Mutating an antibody Fv against a DUF3892 protein

An arginine, one residue from the end of the target chain, lies where loops from both antibody chains meet. It belongs to a DUF3892 domain-containing protein from Methanobacterium, whose site also offers a terminal phenylalanine and loops bearing glutamate and aspartate. Nothing here is measured in the laboratory: structures and binding effects alike are computed predictions.

The target: MSKWADYCISAVRYNNTGNHIEKVQVCEDYGKTLGNFEEWLRSNVISSLDNNKTFVTILMNEGGSCSRGVDVHGVNVNGKKYIRTDEDQTTQDNLGDLPRF

The starting Fv: VH: EVQLVQSGAEVKKPGSSVKVSCKASGYTFKYYTISWVRQAPGQGLEWMGEITPIYGSTYYAQKFQGRVTITADESTSTAYMELSSLRSEDTAVYYCARSFPGYGSAIKYWGQGTLVTVSS VL: NFMLTQPHSVSESPGKTVTISCTRSSGDIRINKVQWYQQRPGSAPTTVIYRNNERPSGVPDRFSGSIDSSSNSASLTISGLKTEDEADYYCQSRDNRLNSLVFGGGTKLTVL

Co-folded model of the target and the binder:
């Protein structure tokens, strides 16, 4: 497969109020292969976004292969950064559809 | 071909437990979220909980917290839902349901359903 | 958690277009994508729309989904209505706070 981003996100855990991501499952995208998945805190994702690293979500296909999901962005709303797959101005993180771990 | 085949209908007494199985085939079991959804006679769909086998993670609807246990056996590709302290209002068809790839919030495949009747 | 409210029933004639609404009671409808399920009598549900507006393979293109942020709602639209479309329809989304799937109450579609 070709490189989609610097990192791929496969699963999400939200905090108790549901407005912030607590942790994600992340791997590095090496282009032809993916690195091992590991847990990242929200702060690690934000720090990487702030350092211009790119993230996509990843889909596990029924045959066990992977395909590209959607882009993940840092979005600033009222001086705070949120992790989102869309560009709307809500005050919540949103990785919506991913599996929960 | 993806299939979810559930165990057969059961008749239970109040206060007992039921364990419904859901045998999955045609895909790599551990990567997909399995939800359990029930439907009482003449009523709508009601989510009970889910499991994502690769993470071993479970989540339950608040209504069922403490009475429901959802498990998965990767070696047999089978998910289970056990509901304890049964009451007459637990009479329903119970469905297992598998997510879309990478979209754990959306159901793609539904099992055939298992009727559980709770009567005195 | 939030509720998804659907009309109890809708009806329309064959060949016409029907729209079924699904209104979210709190929080923004755009936060969590909406799915739609069809259930014919005596059968398990089947998925007709996921992620707001995507059709699974095998679902006719006369089924479509949309989101209206101003009314905080989702809609399922069925054009070219056929008698075989007579069924119960459920919308569904996720509640991130409770990590729960939420179903609407269901809408009975009658094709007259």
């Amino acid at each position: 497969m070709s490189k989609w981003a610097d990192y791929c996100i496969s699963a999400v855990r939200y905090n108790n109020t549901g407005n912030h991501i607590e942790k994600v499952q992340v791997c590095e995208d090496y282009g032809k292969t993916l690195g091992n998945f590991e847990e990242w805190l929200r702060s690690n994702v934000i720090s990487s976004l702030d350092n211009n690293k790119t993230f996509v979500t990843i889909l596990m296909n029924e045959g066990g292969s992977c395909s590209r999901g959607v882009d993940v962005h840092g979005v600033n709303v009222n001086g705070k950064k949120y992790i989102r797959t869309d560009e709307d101005q809500t005050t919540q993180d949103n990785l919506g559809d991913l599996p929960r771990f | 071909e993806v299939q979810l085949v559930q165990s057969g209908a059961e008749v239970k007494k109040p206060g007992s437990s039921v364990k419904v199985s859901c045998k999955a085939s045609g895909y790599t079991f551990k990567y997909y979220t399995i939800s359990w959804v029930r439907q009482a006679p003449g009523q709508g769909l009601e989510w009970m909980g889910e499991i994502t086998p690769i993470y071993g993670s479970t989540y339950y609807a608040q209504k069922f917290q403490g009475r429901v246990t959802i498990t998965a056996d990767e070696s047999t590709s089978t998910a289970y839902m056990e509901l304890s302290s049964l009451r007459s209002e637990d009479t329903a068809v119970y469905y297992c349901a598998r997510s879309f790839p990478g979209y754990g919030s959306a159901i793609k495949y539904w099992g055939q359903g298992t009727l559980v009747t709770v009567s005195s | 958690n939030f509720m998804l409210t659907q009309p109890h029933s809708v009806s329309e004639s064959p060949g016409k277009t029907v729209t079924i609404s699904c209104t979210r009671s709190s929080g923004d409808i755009r936060i969590n994508k909406v799915q739609w399920y069809q259930q014919r009598p005596g059968s398990a549900p089947t998925t007709v729309i996921y992620r707001n507006n995507e059709r699974p393979s095998g679902v006719p293109d006369r089924f479509s989904g949309s989101i209206d942020s101003s009314s905080n709602s989702a809609s399922l639209t069925i054009s070219g209505l056929k008698t075989e479309d007579e069924a119960d329809y459920y919308c569904q989304s996720r509640d991130n706070r409770l990590n729960s799937l939420v179903f609407g109450g269901g809408t009975k579609l009658t094709v007259l």

H: and L: mark the binder's heavy and light chains, residues without a prefix are the target's, and numbering is sequential along each chain. The starting design is our first running best.

What happens with L:L98F, which enlarges a CDR-L3 leucine that has no lasting contact with the target? Predicted binding hardly moves, and the mutation is set aside. The phenylalanine finds no steady partner either, so its extra surface probably goes unused.

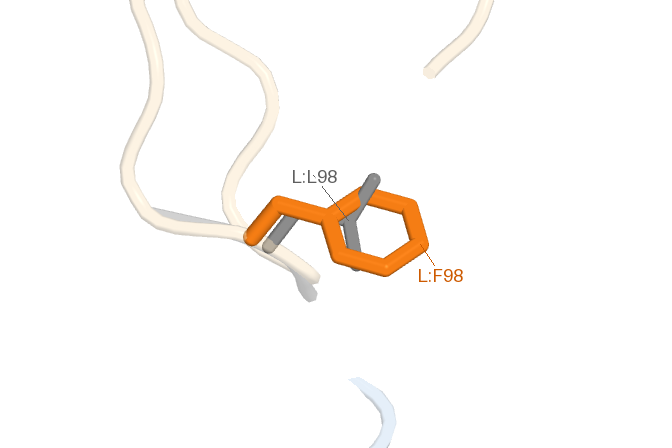
L:L98F, with the old side chain gray and the new one orange; target residues, blue in the close-ups, are too distant to appear here. These views use one predicted model apiece and draw its polar contacts as dashes; only those that persist from model to model count as bonds in the text.

In CDR-L1, L:K33 rests against D97, so what does L:K33P do? The variant is predicted to bind about as well, and the lysine stays. Proline also lies against D97, which suggests that this contact does not need a positive charge.

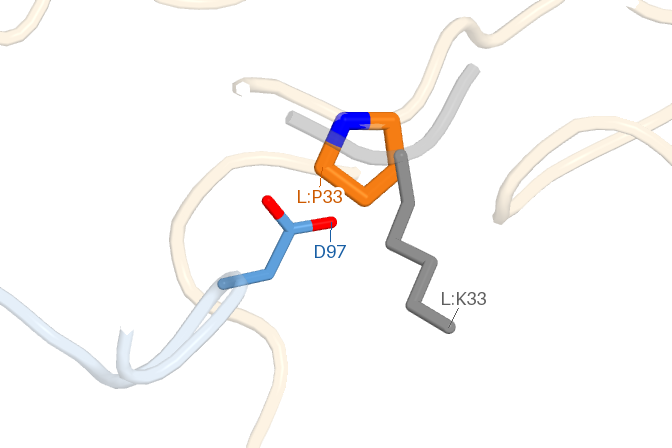
L:K33P beside the target's D97.

Now take H:T52W, H:G102M and L:N99D together. The CDR-H2 threonine grazes P99 and R100, the CDR-H3 glycine brushes I58 to M60 and D97 to P99, and the CDR-L3 asparagine hydrogen-bonds to R100, our arginine. What would you expect? The variant is predicted to bind far worse and is dropped. It cannot be placed reliably on the target, so there are no new contacts to read. Tryptophan or methionine may crowd a close fit, but no single mutation can be blamed.

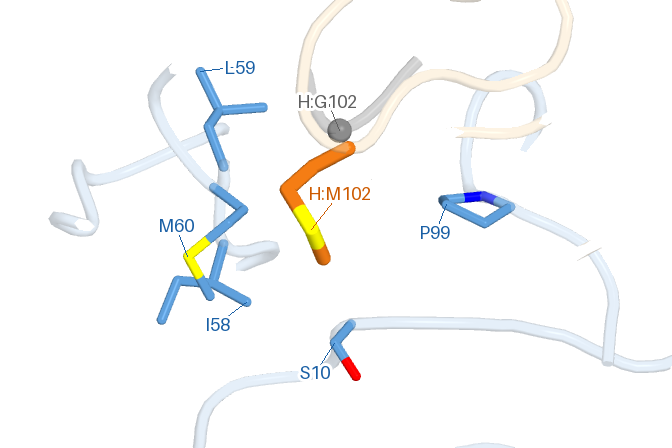
H:G102M, laid onto the earlier design's pose, among S10, I58, L59, M60 and P99.

And if that closely surrounded glycine becomes aromatic, H:G102F, while H:Y103W replaces the tyrosine lying on L59 and D97? This pair is also predicted to bind far worse, with no dependable arrangement of the complex, and is discarded. Both variants that give H:G102 a side chain fare badly, hinting at little room there, although neither changes it alone.

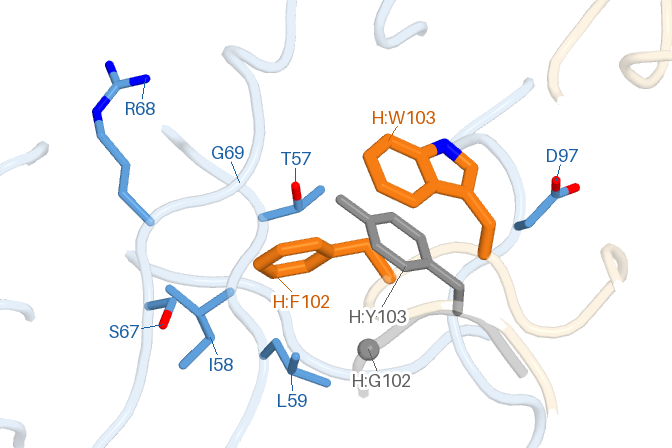
H:G102F and H:Y103W with target residues including I58, L59, R68 and D97.

How about H:Y32L, L:R97S and L:L98F? The CDR-H1 tyrosine hydrogen-bonds to the backbone of M60, N61 and E62 and leans on E62; in CDR-L3, the arginine touches T17 and the leucine has no regular partner. This variant is predicted to bind better, and all three mutations enter the running best.

H:L32 only skims M60 and E62, L:S97 still touches T17, and L:F98 just reaches N16. Meanwhile H:T28 gains hydrogen bonds to the E62 backbone and H:R98 settles against E62, though H:S57 loses its bond to R100 and H:Y109 its bond to E62. Perhaps the smaller H:L32 lets that target loop sit differently, but the credit belongs to the set.

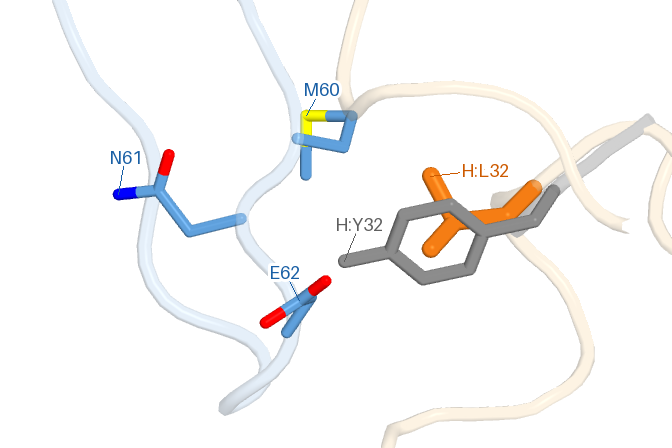
H:Y32L near M60, N61 and E62.

What of the same exchange next door, H:Y31L, where the tyrosine lies against M60? Predicted binding is essentially unchanged, and the running best stands. The leucine makes only glancing contact with N61, E62 and G64. H:S57 regains its hydrogen bond to the R100 backbone while H:T28 loses one to the G64 backbone, possibly an even trade.

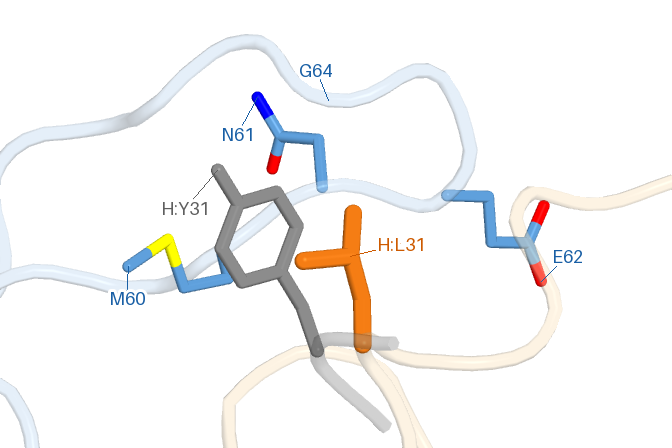
H:Y31L with M60, N61, E62 and G64.

In CDR-H2, H:E50 grazes R100 and H:S57 rests on F101, while in CDR-H3, H:Y109 lightly touches E62. Where do H:E50D, H:S57I and H:Y109N take us? To a variant predicted to bind far worse, which is not kept. With no trustworthy model of the complex, contacts cannot say why. A branched isoleucine might crowd F101, or the shorter side chains might support the binder's loops less well.

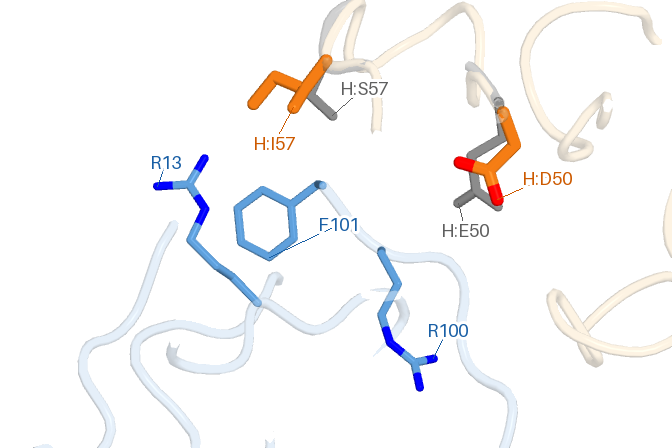
H:S57I and H:E50D near R13, R100 and F101.

Does it matter if H:S99A removes a hydroxyl from a CDR-H3 serine with no steady hold on the target? The variant is predicted to bind much as before, so serine remains. Alanine makes no lasting contact either, and the hydroxyl seems dispensable.

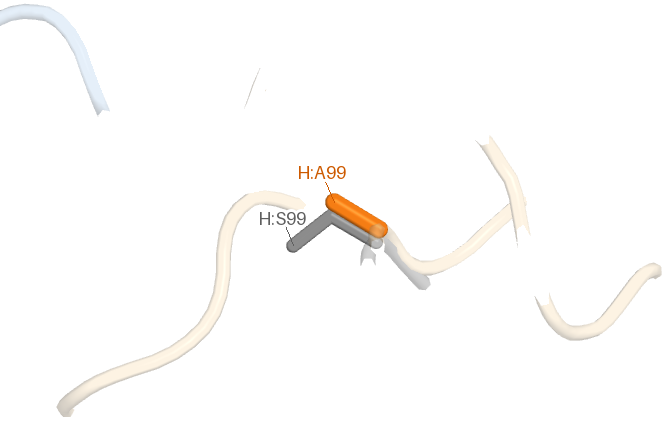
H:S99A, with no target residue near enough to show.

Consider H:Y55F with H:G104E. The CDR-H2 tyrosine hydrogen-bonds to S10 and nestles against A11, Q25 and F101, while the CDR-H3 glycine bonds to D97, backbone to backbone. Which way does this go? The pair is predicted to bind worse and is left behind.

Phenylalanine keeps the ring contacts but loses the S10 bond. Glutamate keeps the backbone bond and adds contact with the target's L98 and P99, and H:S105 gains a hydrogen bond to D97, yet L:R51 loses its salt bridge to D97. The cost could come from the missing hydroxyl, from placing an acid near D97, or from both.

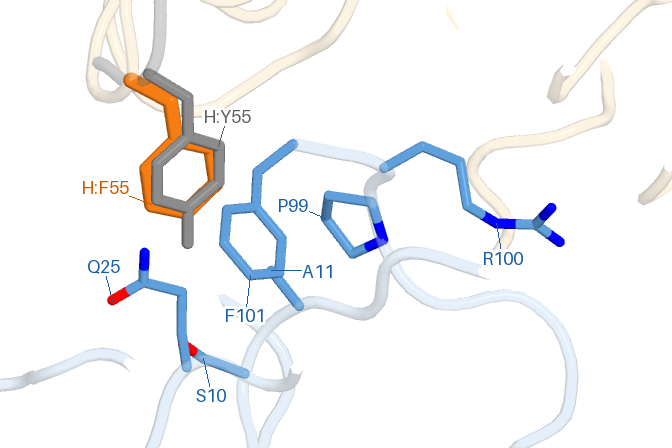
H:Y55F with target residues including S10, A11, Q25 and F101.

What does L:K33S do to a lysine that by now only brushes D97? It makes no real difference to predicted binding and is not adopted. The serine hydrogen-bonds to D97, but the salt bridge from L:R51 disappears, so one polar contact may simply replace another.

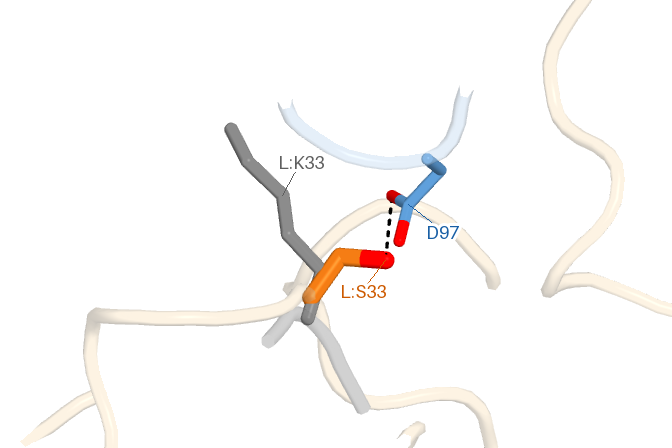
L:K33S next to D97.

How does L:N99D fare alone, replacing an asparagine that hydrogen-bonds to R100 and lies against it? It is predicted to bind better and joins the running best. Aspartate stays against R100 and forms a salt bridge with it; elsewhere, H:Y31 picks up contact with G64. Adding a complementary charge with almost no change in shape is the likely benefit. This also suggests that the earlier variant containing L:N99D suffered from its heavy-chain mutations.

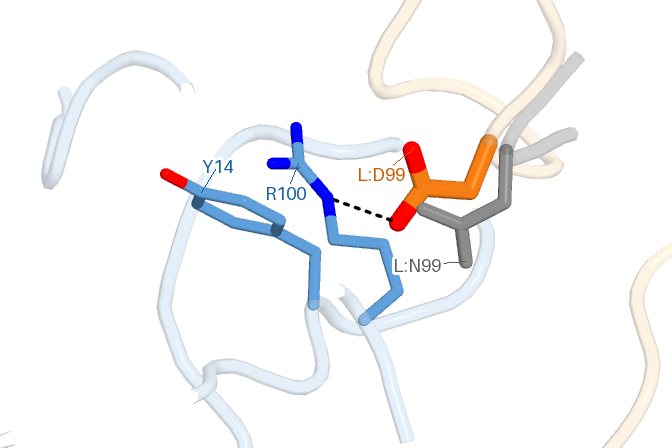
L:N99D with Y14 and R100.

H:K108, in CDR-H3, forms a salt bridge with E62, and L:S97 now hydrogen-bonds to the N16 backbone as well as touching T17. What follows from H:K108Q with the reversion L:S97R? The variant is predicted to bind worse, so neither is retained. Glutamine scarcely reaches E62, and arginine keeps T17 but not the N16 bond. L:F98 also loses its backbone bond and packing with N16, and H:L32 its packing with E62. Loosening at either loop could explain the result.

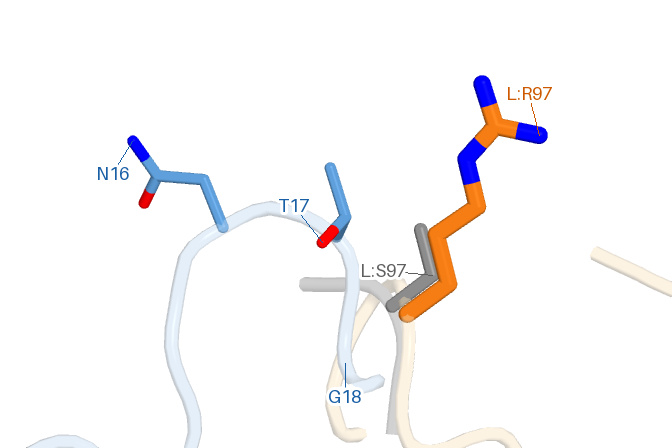
L:S97R beside N16, T17 and G18.

Back in CDR-H1, what if H:T28I accompanies H:Y31L? The threonine bonds to the E62 backbone through its own backbone, and to the E62 and G64 backbones through its hydroxyl; the tyrosine rests on M60 and G64. Together the mutations give a variant predicted to bind better, the new running best.

Isoleucine preserves the backbone bond and lies against G63, while leucine only skims the loop. H:S57 recovers its bond to the R100 backbone, and H:K108 loses its salt bridge. Since H:Y31L alone makes little difference in an earlier design, nonpolar packing by H:I28 is a plausible cause, though it is never tested separately.

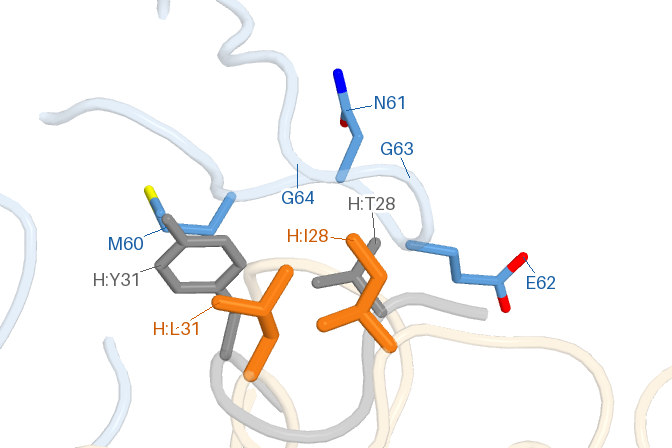
H:T28I and H:Y31L along the target's M60 to G64.

With L:K33 again resting on D97, what does L:K33P do in this setting? This time the variant is predicted to bind worse, and lysine is kept. Proline still touches D97, and salt bridges appear from H:K108 to E62 and from L:R30 to D88, but L:S97 and L:F98 lose their hold on N16. Proline may disturb the neighbouring CDR-L3. The starting design has no such hold to lose, which could explain its tolerance.

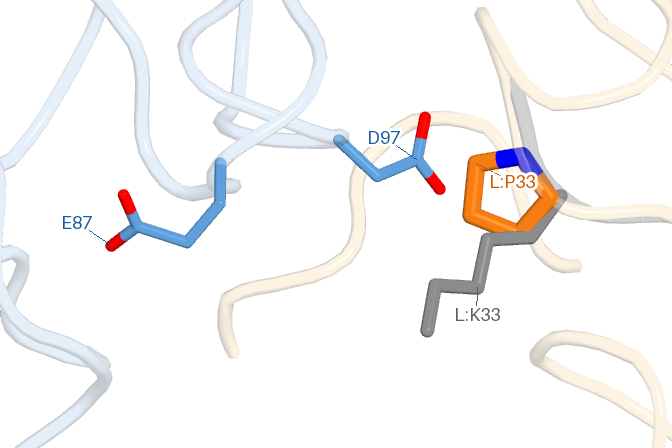
L:K33P with E87 and D97.

H:Y27 in CDR-H1 lies against E62, and H:Y55 against A11, Q25 and F101. What comes of trading both rings for charges, H:Y27R and H:Y55E? The variant is predicted to bind far worse and is rejected, with no reliable placement on the target. Arginine near E62 might look attractive, but both rings are lost, and glutamate probably suits the largely nonpolar patch at A11 and F101 poorly. The two effects cannot be separated.

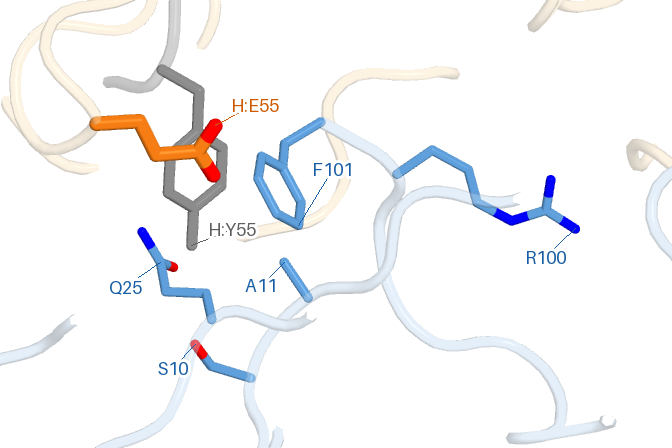
H:Y55E among S10, A11, Q25, R100 and F101.

The overall best design carries H:T28I, H:Y31L, H:Y32L, L:R97S, L:L98F and L:N99D, and is predicted to bind far better than the start.

Its sequence: VH: EVQLVQSGAEVKKPGSSVKVSCKASGYIFKLLTISWVRQAPGQGLEWMGEITPIYGSTYYAQKFQGRVTITADESTSTAYMELSSLRSEDTAVYYCARSFPGYGSAIKYWGQGTLVTVSS VL: NFMLTQPHSVSESPGKTVTISCTRSSGDIRINKVQWYQQRPGSAPTTVIYRNNERPSGVPDRFSGSIDSSSNSASLTISGLKTEDEADYYCQSRDNSFDSLVFGGGTKLTVL

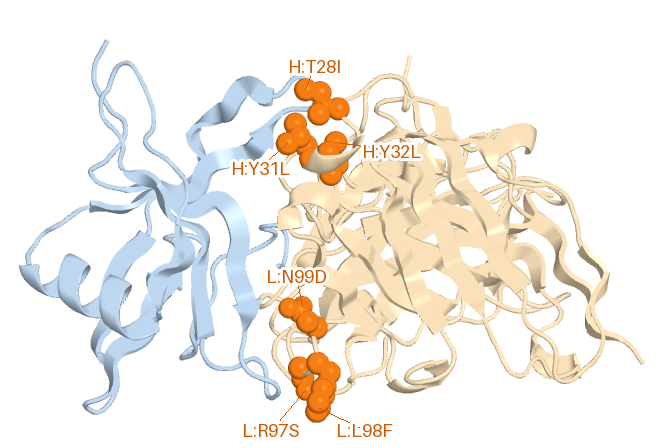
The final complex, with the target pale blue, the binder pale orange and side chains that differ from the start as orange spheres.

So what does this target want? At R100, the predictions favor an aspartate at L:99, the one gain traced to a single mutation, alongside the hydrogen-bonding L:N96 and the ring of H:Y59. At the E62 loop, where H:R98 supplies a salt bridge, they favor aliphatic residues at H:28, H:31 and H:32 in combination, with the backbone bond from H:28 intact. At N16, they favor a small polar L:S97 beside an aromatic L:F98. The favored design also keeps H:Y55 and a small H:S57 against F101, and meets D97 with the charge of L:R51, the ring of H:Y103 and the backbone of H:G104.

The predictions argue against proline at L:33 once CDR-L3 engages N16. More tentatively, because these mutations come only in groups, they argue against bulk at H:52, H:57 and H:102, and against acids at H:55 and H:104.